# Reading an antibody interface with a DUF5615 protein

The target, an archaeal DUF5615 domain-containing protein: MRPLYCDESIWIPVADGLRRRGWTIHTTRGESMLGAPDREQLAFAVDNDWVLVTFDDDFLSLVESEQLEHSGIIYVRQAGRDIGDVVKAVDAHLETRSPDDRDIAYC

The starting antibody Fv: VH: EVQLVQSGAEVKKPGASVKVSCKASGYTFTNSVMHWVRQAPGQGLEWIGGIFLLDDETKYRRKFQGRVTMTADTSTSTVYMELSSLRSEDTAVYYCTRSFLESFTGAADYWGQGTLVTVSS VL: DVQVTQSPSSLSASVGDRVTITCRSSQSLDDGDYNNSLSWYLHKPGKAPQLLIYGASYRASGVPDRFSGSGSGTDFTLTISSLQPEDFATYYCLQSYEIPATFGQGTKVEIK

This is the structural model for those sequences.
Amino acid sequence: MRPLYCDESIWIPVADGLRRRGWTIHTTRGESMLGAPDREQLAFAVDNDWVLVTFDDDFLSLVESEQLEHSGIIYVRQAGRDIGDVVKAVDAHLETRSPDDRDIAYC
Amino acid sequence: EVQLVQSGAEVKKPGASVKVSCKASGYTFTNSVMHWVRQAPGQGLEWIGGIFLLDDETKYRRKFQGRVTMTADTSTSTVYMELSSLRSEDTAVYYCTRSFLESFTGAADYWGQGTLVTVSS
Amino acid sequence: DVQVTQSPSSLSASVGDRVTITCRSSQSLDDGDYNNSLSWYLHKPGKAPQLLIYGASYRASGVPDRFSGSGSGTDFTLTISSLQPEDFATYYCLQSYEIPATFGQGTKVEIK
């Protein structure tokens, strides 16, 4: 599985929970990208061949409206979920995701 | 920037009702949870209840059940708390506060400035 | 209902002191899913409460690193490693693991 890149919308405990389950996780804070525009965040993920993970549908709108290149996006819904629910949803998706999958997933 | 702005102070007589508003900005309102917390003079913080804005589900502390109603107006991004049959012990500063999660289990990460409600004869 | 009890109720300390406040829950807040729904707040008269720690040990955005939280299950601790003048306040823990959410009774930290 290619590494994941969590943008600043992803709660820190979610990133920690995914690491504990054995996934390789990078974050905007860990990469010194806090405050960077969404386009720059997306380009950074592409440059590293990382899959972007986000709660923020603005990335989906940006990709669609501007036809931007990406290396895969996991959009995670928050409604009705606590931290554990989010970790489980992403983990379940990753267990079945192909290593070369560059599509947008909705979790 | 997340902001929660509450309505102004109120003075009420015993038996009356009060409705406090909390206008939210700077985040996605429609899937959020808003809690209400109060502090009576010389007392600690007390959770009153909350509302999940996706489906208007409410949860109330049992001592307030039957006296409190929480509602929302999505078009103005405003939550309301109405407390009826007021008593002197309802004198308190009332806060709205946002759940960090889109669920009732989240920490209260942003708080309104507080609304003093005074109940006196 | 889940009860949370803070200790001590108050303490006196000097600038530069290390301060430790405990919060004990009547039930475990650990469900195995990192949902230790225990948070810590700072509250000064005339101001809104301020979130310091969420999920037992995660520092909220903008909170100085002298504040740390630890613990799991039933026993939780807030530590201030070097007390500053602005830290004299009342501190509350909150469990939000189960409804109704409940605050501890508060710990007042006063200047010595």
């Amino acid at each position: 599985m290619r590494p994941l890149y969590c943008d600043e919308s992803i709660w820190i405990p979610v990133a920690d929970g995914l690491r504990r389950r054995g996934w390789t996780i990078h974050t905007t804070r860990g990469e010194s990208m806090l405050g960077a525009p969404d386009r720059e965040q997306l380009a950074f993920a592409v440059d590293n061949d990382w899959v972007l993970v986000t709660f923020d549908d603005d990335f989906l709108s940006l990709v669609e409206s501007e036809q931007l290149e990406h290396s895969g996006i996991i959009y995670v819904r928050q409604a009705g979920r606590d931290i554990g629910d989010v970790v489980k949803a992403v983990d379940a998706h990753l267990e079945t995701r192909s290593p070369d999958d560059r599509d947008i997933a909705y979790c | 920037e997340v902001q929660l702005v509450q309505s102004g102070a109120e003075v009420k007589k015993p038996g009356a009702s009060v409705k406090v508003s909390c206008k939210a900005s700077g985040y996605t309102f429609t899937n959020s949870v808003m809690h209400w917390v109060r502090q009576a003079p010389g007392q600690g913080l007390e959770w009153i209840g909350g509302i999940f804005l996706l489906d208007d589900e409410t949860k109330y502390r049992r001592k307030f059940q039957g006296r409190v109603t929480m509602t929302a107006d999505t078009s103005t991004s405003t939550v309301y708390m109405e407390l009826s049959s007021l008593r002197s012990e309802d004198t308190a500063v009332y806060y709205c506060t946002r759940s960090f999660l889109e669920s009732f289990t989240g920490a209260a990460d942003y708080w309104g400035q507080g609304t003093l409600v005074t109940v006196s004869s | 209902d889940v009860q949370v009890t803070q200790s001590p109720s108050s303490l006196s300390a000097s600038v530069g002191d290390r301060v430790t406040i405990t919060c004990r829950s009547s039930q475990s807040l650990d469900d195995g899913d990192y949902n230790n729904s225990l948070s810590w707040y700072l509250h000064k008269p005339g101001k809104a409460p301020q979130l310091l720690i969420y999920g037992a040990s995660y520092r909220a955005s903008g909170v100085p690193d002298r504040f740390s939280g630890s613990g799991s299950g039933t026993d939780f601790t807030l530590t201030i490693s070097s007390l500053q003048p602005e830290d004299f306040a009342t501190y509350y823990c909150l469990q939000s693991y189960e409804i109704p959410a409940t605050f501890g009774q508060g710990t007042k930290v006063e200047i010595k």

The site combines target helix residues, including P13, D16, R20, I83 and K88, with target loop residues W11 and Q78 to D82. At the start, heavy CDR-H3 meets the loops, while the light chain mainly covers the helices. All structures and effects on binding come from computational prediction, not measurement.

Binder residues are marked heavy or light, and numbering is sequential along each chain. Each step makes substitutions in the template, the best design so far, and is compared with it.

## Step 1. Heavy L101Y

Would dropping heavy L101Y from the panel mean missing a better binder?

Result: No, predicted binding declines sharply. Heavy L101 in CDR-H3 rests against target W11 and D82, but with tyrosine the complex has no reliable pose. The larger ring may not fit that space.

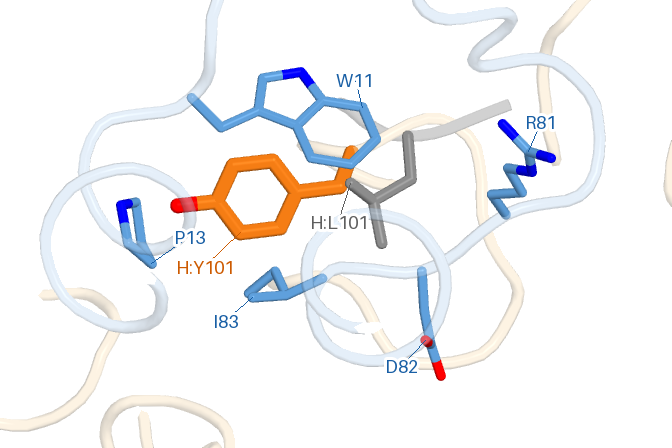
Heavy L101Y near target W11, D82 and I83, with the old side chain gray, the new one orange and target residues blue. Each close-up shows one of several predicted models, with close polar atoms joined by dashes; the text follows the consensus of the predictions, so the two can differ.

## Step 2. Heavy T105R

Is it true that heavy T105R would leave binding unaffected?

Result: No, predicted binding drops steeply. Heavy T105 in CDR-H3 only grazes target D82. Arginine could in principle pair with that acid, yet the variant cannot be placed with confidence. There may be too little room for so long a side chain.

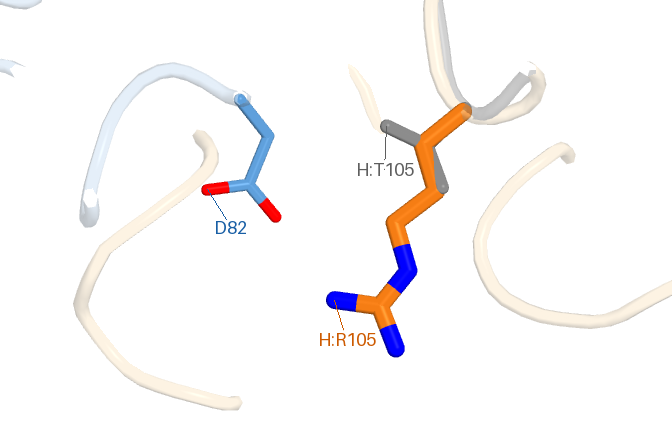
Heavy T105R beside target D82, overlaid on the template's pose.

## Step 3. Heavy L101Y / light Y58W

Is the heavy L101Y / light Y58W variant a poorer binder than the template?

Result: Yes, it is predicted to be far poorer. Light Y58 in CDR-L2 lies against target I12 and P13 and hydrogen-bonds to D16, whereas the variant has no dependable pose. Heavy L101Y does similar damage alone, so the tryptophan cannot be judged.

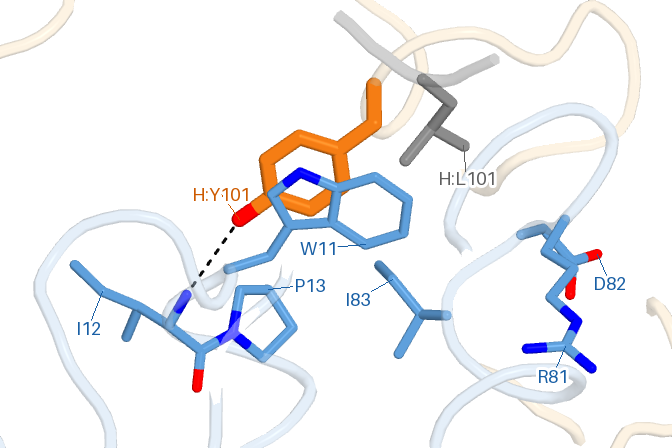
Heavy L101Y among target W11, I12, P13, D82 and I83.

## Step 4. Heavy L54F / light N35S / light Y58L

True or false: heavy L54F / light N35S / light Y58L binds less tightly than the template.

Result: True, it is predicted to bind far less tightly, and its placement is uncertain. In the template, heavy L54 in CDR-H2 brushes target A79, and light N35 in CDR-L1 hydrogen-bonds to target D82 and the backbone of I83 and G84. Serine has a shorter reach, and leucine at light 58 cannot hydrogen-bond to target D16, but no single cause is isolated.

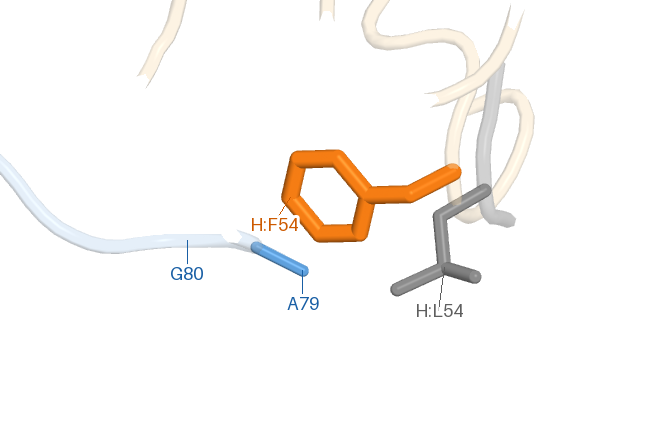
Heavy L54F near target A79 and G80, overlaid on the template's pose.

## Step 5. Heavy F100Y

Does heavy F100Y impair binding?

Result: Yes, modelled binding is severely impaired. Heavy F100 in CDR-H3 packs against target W11, and adding just a hydroxyl leaves no trustworthy pose. The polar group may be crowded or lack a partner there.

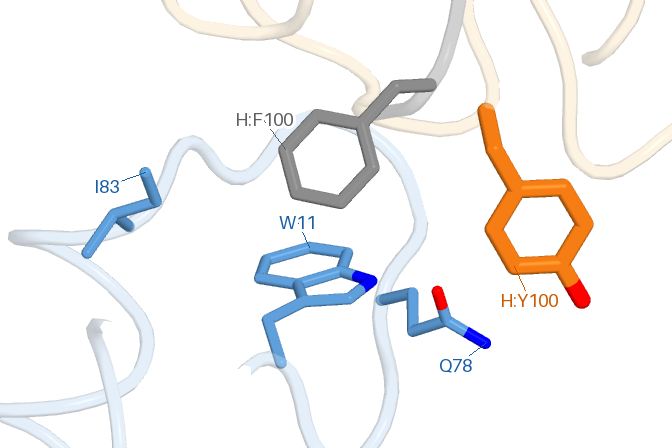
Heavy F100Y near target W11, Q78 and I83, overlaid on the template's pose.

## Step 6. Heavy E102Q / light D33Y

Does heavy E102Q / light D33Y weaken or strengthen the association?

Result: It strengthens the predicted association and becomes the template. In CDR-L1, light 33 trades a salt bridge with target K88 for packing across G84, V87 and K88. In CDR-H3, heavy Q102 loses its contacts with target A79 but keeps Q78 and a backbone-to-backbone hydrogen bond with G80. A ring covering the helix is a plausible source of the gain, though this step cannot separate the substitutions.

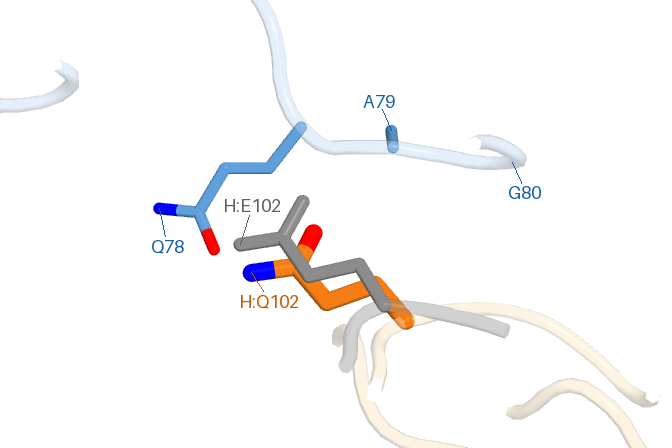
Heavy E102Q beside target Q78, A79 and G80.

## Step 7. Heavy T105V / light D31Y / light Y58N

Would leaving out heavy T105V / light D31Y / light Y58N mean overlooking a better binder?

Result: No, computed binding declines greatly, with no convincing pose. Heavy T105 now hydrogen-bonds to target D82, which valine's side chain cannot do, and light Y58N removes the ring from target I12 and P13. Light D31Y in CDR-L1 removes a negative charge near target D82, but any benefit is hidden in the combination.

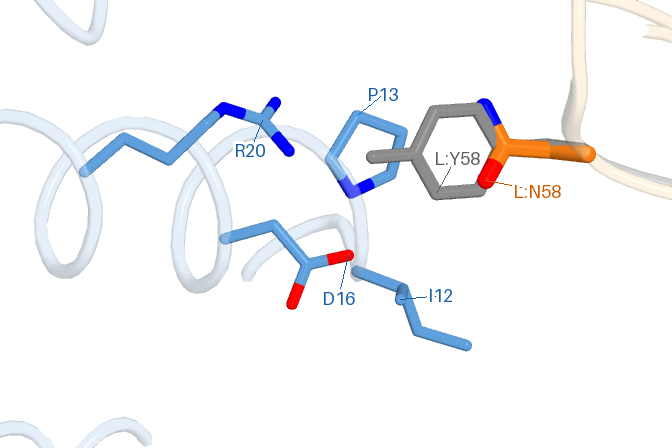
Light Y58N near target I12, P13 and D16, overlaid on the template's pose.

## Step 8. Light D31N/Y34G

Is it true that light D31N/Y34G would make no difference to binding?

Result: No, predicted binding falls sharply, and the pose is unreliable. Light Y34 in CDR-L1 covers target G17, R20 and R21. Glycine removes that ring and may loosen the loop, which could outweigh any relief from neutralizing light D31 near target D82. Neither substitution is tested alone.

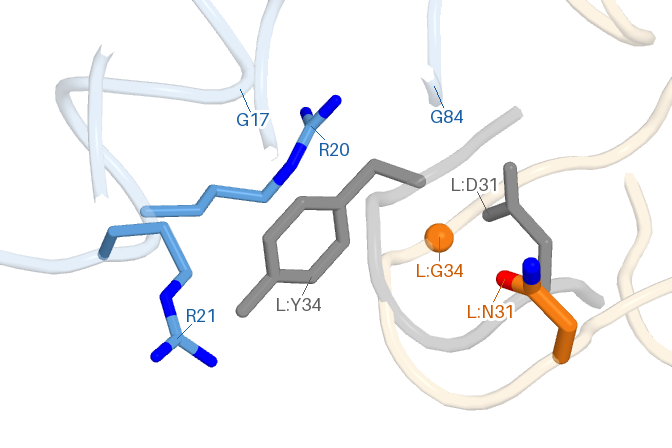
Light D31N/Y34G with target G17, R20, R21 and G84, overlaid on the template's pose.

## Step 9. Heavy L101P/Q102E/A108F

Is heavy L101P/Q102E/A108F a poorer binder than the template?

Result: No, it is a better predicted binder, and all three CDR-H3 substitutions carry forward. Heavy P101 keeps target W11 and D82 and adds I83. The restored heavy E102 retains the backbone bond to target G80 but leaves Q78, while heavy 108 makes no consistent target contact before or after.

Elsewhere, heavy F52 now meets target G80, and heavy S103 meets target D82. Proline may hold the loop in a better-fitting shape, but its share of the gain is unknown.

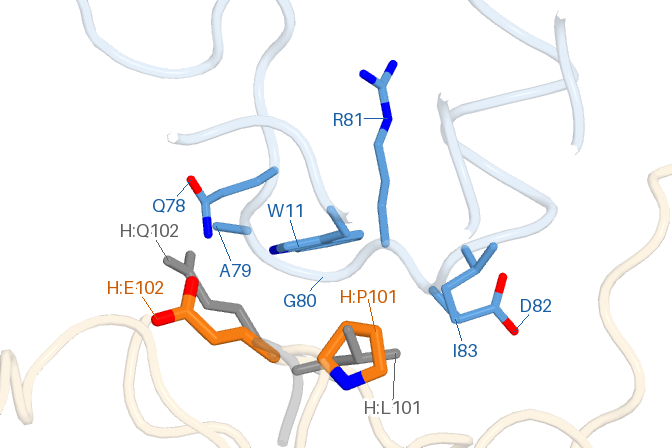
Heavy L101P/Q102E with target W11 and Q78 through I83.

## Step 10. Light Y58F

True or false: light Y58F binds less tightly than the template.

Result: True, it is predicted to bind less tightly. Phenylalanine still lies against target I12 and P13 but cannot hydrogen-bond to D16, suggesting that the hydroxyl is useful. Heavy N31 gains target A79, while light Y34 loses target R21 and light N35 loses target I83.

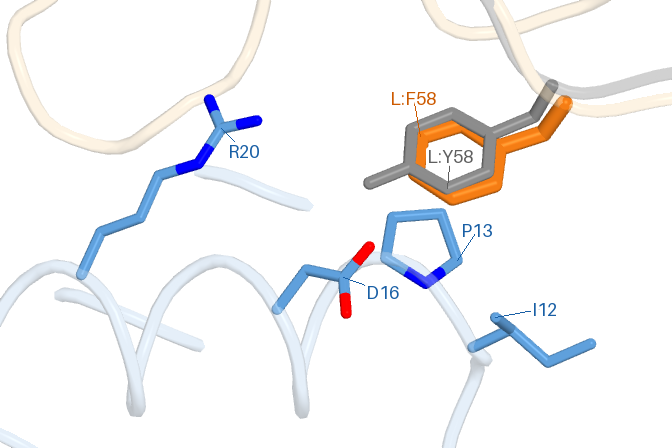
Light Y58F beside target I12, P13 and D16.

## Step 11. Light Y33D

Does light Y33D impair binding?

Result: Yes, predicted binding is greatly impaired. Aspartate forms salt bridges with target R21 and K88 but gives up the packing on G84, V87 and K88. Light Y34 also loses target R21, although heavy N31 gains target A79. This patch appears to value ring coverage over charge pairing, which supports a role for light D33Y in step 6.

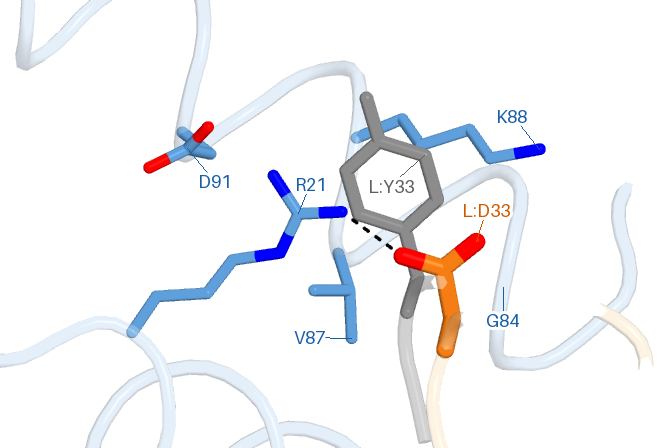
Light Y33D with target R21, G84, V87 and K88.

## Step 12. Heavy F100I / light Y54M

Does heavy F100I / light Y54M weaken or strengthen the association?

Result: It greatly weakens the modelled association. Heavy I100 loses steady contact with target W11. Light Y54, a framework residue, rests on target P13 and I83, whereas methionine only skims I83. Light Y34 also loses target R21.

Light D30 gains a salt bridge with target R20, and light D31 no longer sits near the like charge of target D82, yet neither change compensates. One or both rings probably matter.

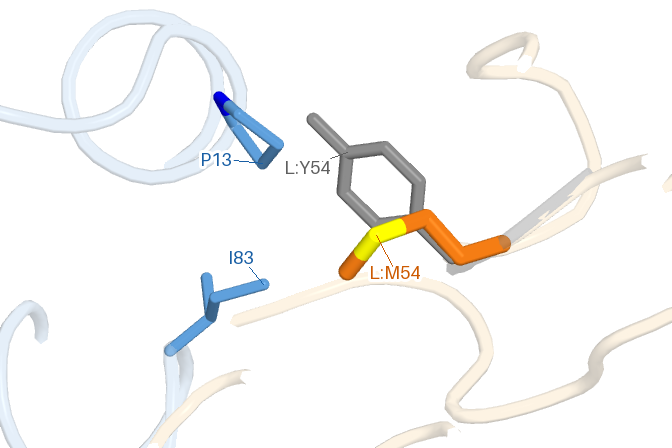
Light Y54M near target P13 and I83.

## Step 13. Light N35Y

Would dropping light N35Y from the panel mean missing a better binder?

Result: Yes, it is predicted to bind better and becomes the template. By now, light N35 has lost its starting hydrogen bonds and only packs against target I83. Tyrosine spans target P13 and I83, a nonpolar surface that plausibly suits a ring. Heavy N31 also gains target A79, and heavy E102 packs against and hydrogen-bonds to target Q78, while light Y34 leaves target G17.

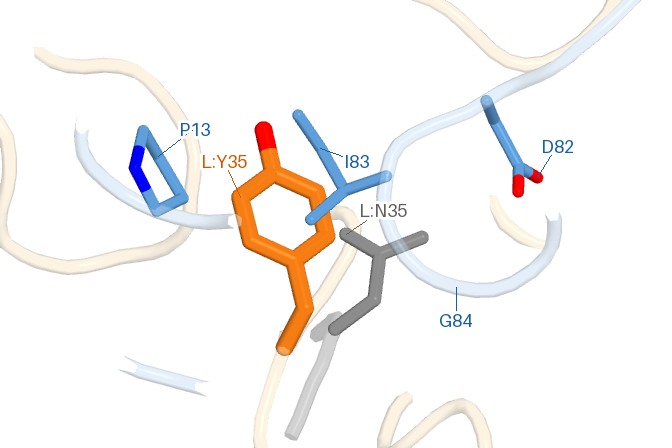
Light N35Y among target P13, D82, I83 and G84.

## Step 14. Heavy P101S

Is it true that heavy P101S would leave binding unaffected?

Result: No, computed binding drops steeply. Proline's packing against target W11, D82 and I83 disappears and the pose shifts, with serine hydrogen-bonding to target D16 and heavy E102 no longer resting on target Q78. Together with step 1, this suggests that heavy 101 needs a nonpolar side chain of modest size.

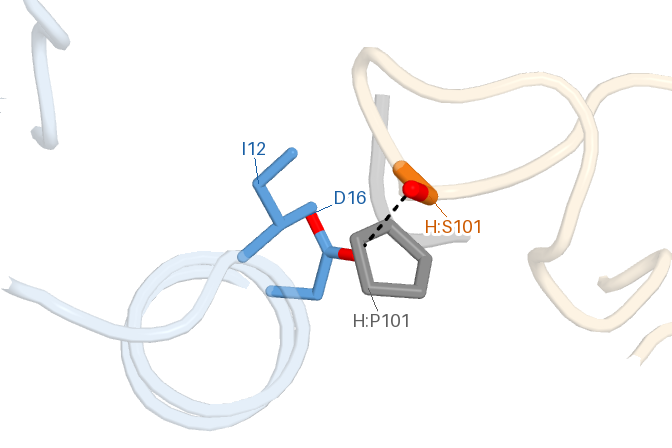
Heavy P101S near target I12 and D16, with the template overlaid on the variant's pose.

## Step 15. Heavy E102I / light Y58H

Is heavy E102I / light Y58H a poorer binder than the template?

Result: Yes, it is expected to be much poorer. Heavy I102 keeps the packing on target Q78 and the backbone bond to G80 but loses the hydrogen bond to Q78. Light H58 retains only target P13, giving up I12 and D16, and heavy N31 leaves target A79. Both substitutions remove interactions, so either could be responsible.

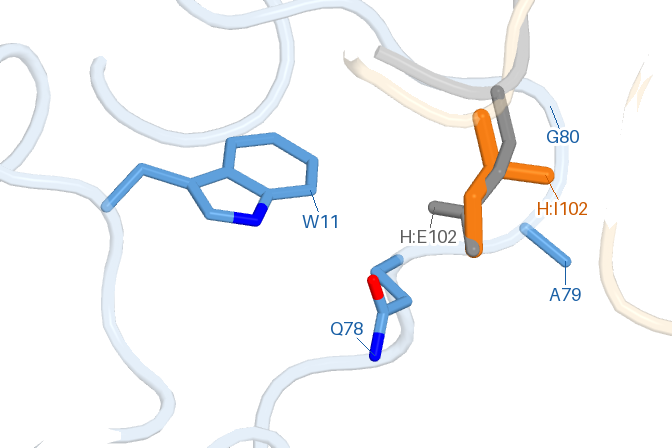
Heavy E102I near target W11, Q78, A79 and G80.

## Step 16. Light Y35M

True or false: light Y35M binds less tightly than the template.

Result: True, predicted binding is weaker. Methionine contacts target R20 instead of P13 and I83, which light Y34 takes over. Heavy E102 loses target Q78, and light D31 loses a hydrogen bond to the backbone of target G84. Hydrophobicity alone seems insufficient at light 35, where the ring's shape may help organize the loop.

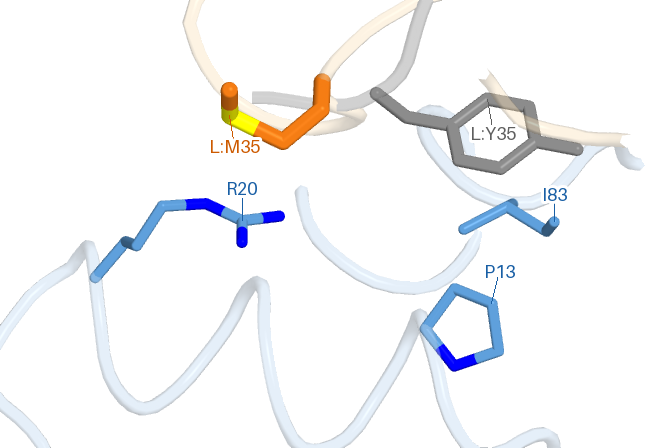
Light Y35M with target P13, R20 and I83.

## Step 17. Heavy S103F / light Y33D

Does heavy S103F / light Y33D impair binding?

Result: Yes, modelled binding suffers greatly. In CDR-H3, heavy 103 moves from target R81 and D82 to G80 and R81. Light 33 leaves target V87 and K88 for a salt bridge with R21 and a hydrogen bond from its own backbone to R20. Light D31 loses target G84, and light Y34 loses target R21. Since light Y33D is damaging alone in step 11, the phenylalanine's effect is unresolved.

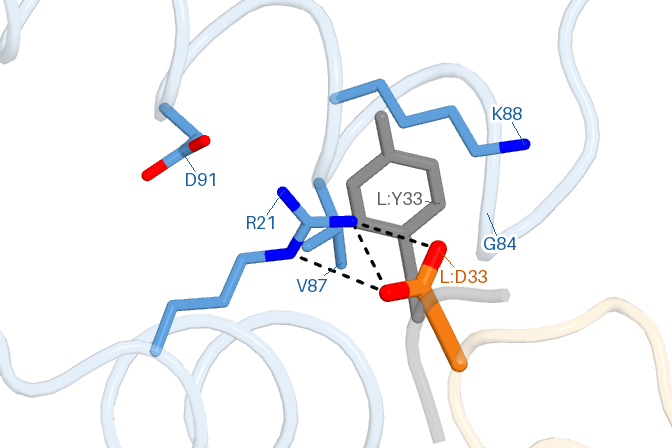
Light Y33D near target R21, V87 and K88.

## Step 18. Heavy F52H / light Y34T

Does heavy F52H / light Y34T weaken or strengthen the association?

Result: It sharply weakens the predicted association, leaving no reliable pose. Heavy F52 in CDR-H2 covers target A79 and G80, and light Y34 lies along target R20 and R21. Smaller, more polar side chains probably cover these surfaces less well, though their separate costs are unknown.

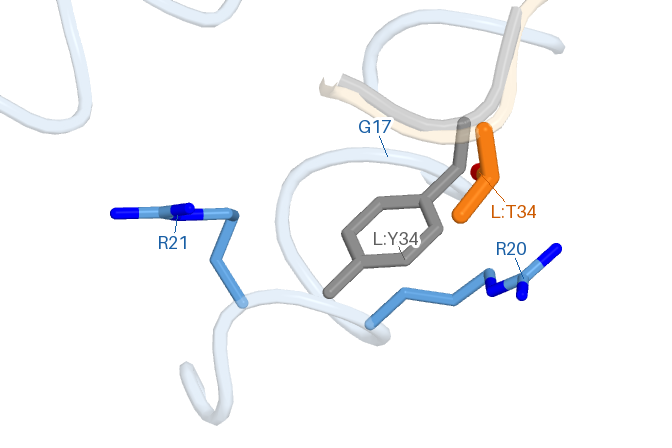
Light Y34T near target G17, R20 and R21, overlaid on the template's pose.

## What this target wants from a binder

The best design comes from step 13 and ranks far above the start in predicted binding. It carries heavy L101P/A108F and light D33Y/N35Y.

Its sequence: VH: EVQLVQSGAEVKKPGASVKVSCKASGYTFTNSVMHWVRQAPGQGLEWIGGIFLLDDETKYRRKFQGRVTMTADTSTSTVYMELSSLRSEDTAVYYCTRSFPESFTGAFDYWGQGTLVTVSS VL: DVQVTQSPSSLSASVGDRVTITCRSSQSLDDGYYYNSLSWYLHKPGKAPQLLIYGASYRASGVPDRFSGSGSGTDFTLTISSLQPEDFATYYCLQSYEIPATFGQGTKVEIK

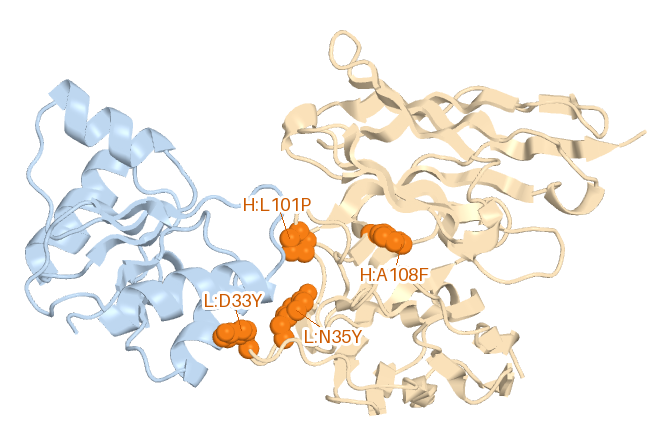
The whole final complex, with the target pale blue, the binder pale orange and side chains that differ from the start as orange spheres.

Over the target's helices, the predictions favor tyrosines: light Y33 on target V87 and K88, light Y35 across target P13 and I83, and light Y58 on target I12 and P13 with a hydrogen bond to D16. Single substitutions support each. Light Y34 on target R20 and R21 and light Y54 on target P13 also look worth keeping, though that evidence comes from combined substitutions.

At the target's loops, the predictions favor phenylalanine at heavy 100 against target W11, a compact nonpolar residue such as proline at heavy 101, and the small, polar threonine at heavy 105 beside target D82. More tentatively, they favor heavy F52 over target A79 and G80, and a polar residue at heavy 102 that reaches target Q78 while its backbone pairs with G80.

They argue against tyrosine at heavy 100 or 101, serine at heavy 101, arginine at heavy 105, and trading the ring at light 33 for salt bridges. Across this site, well-fitted packing is expected to do more than added charge pairing.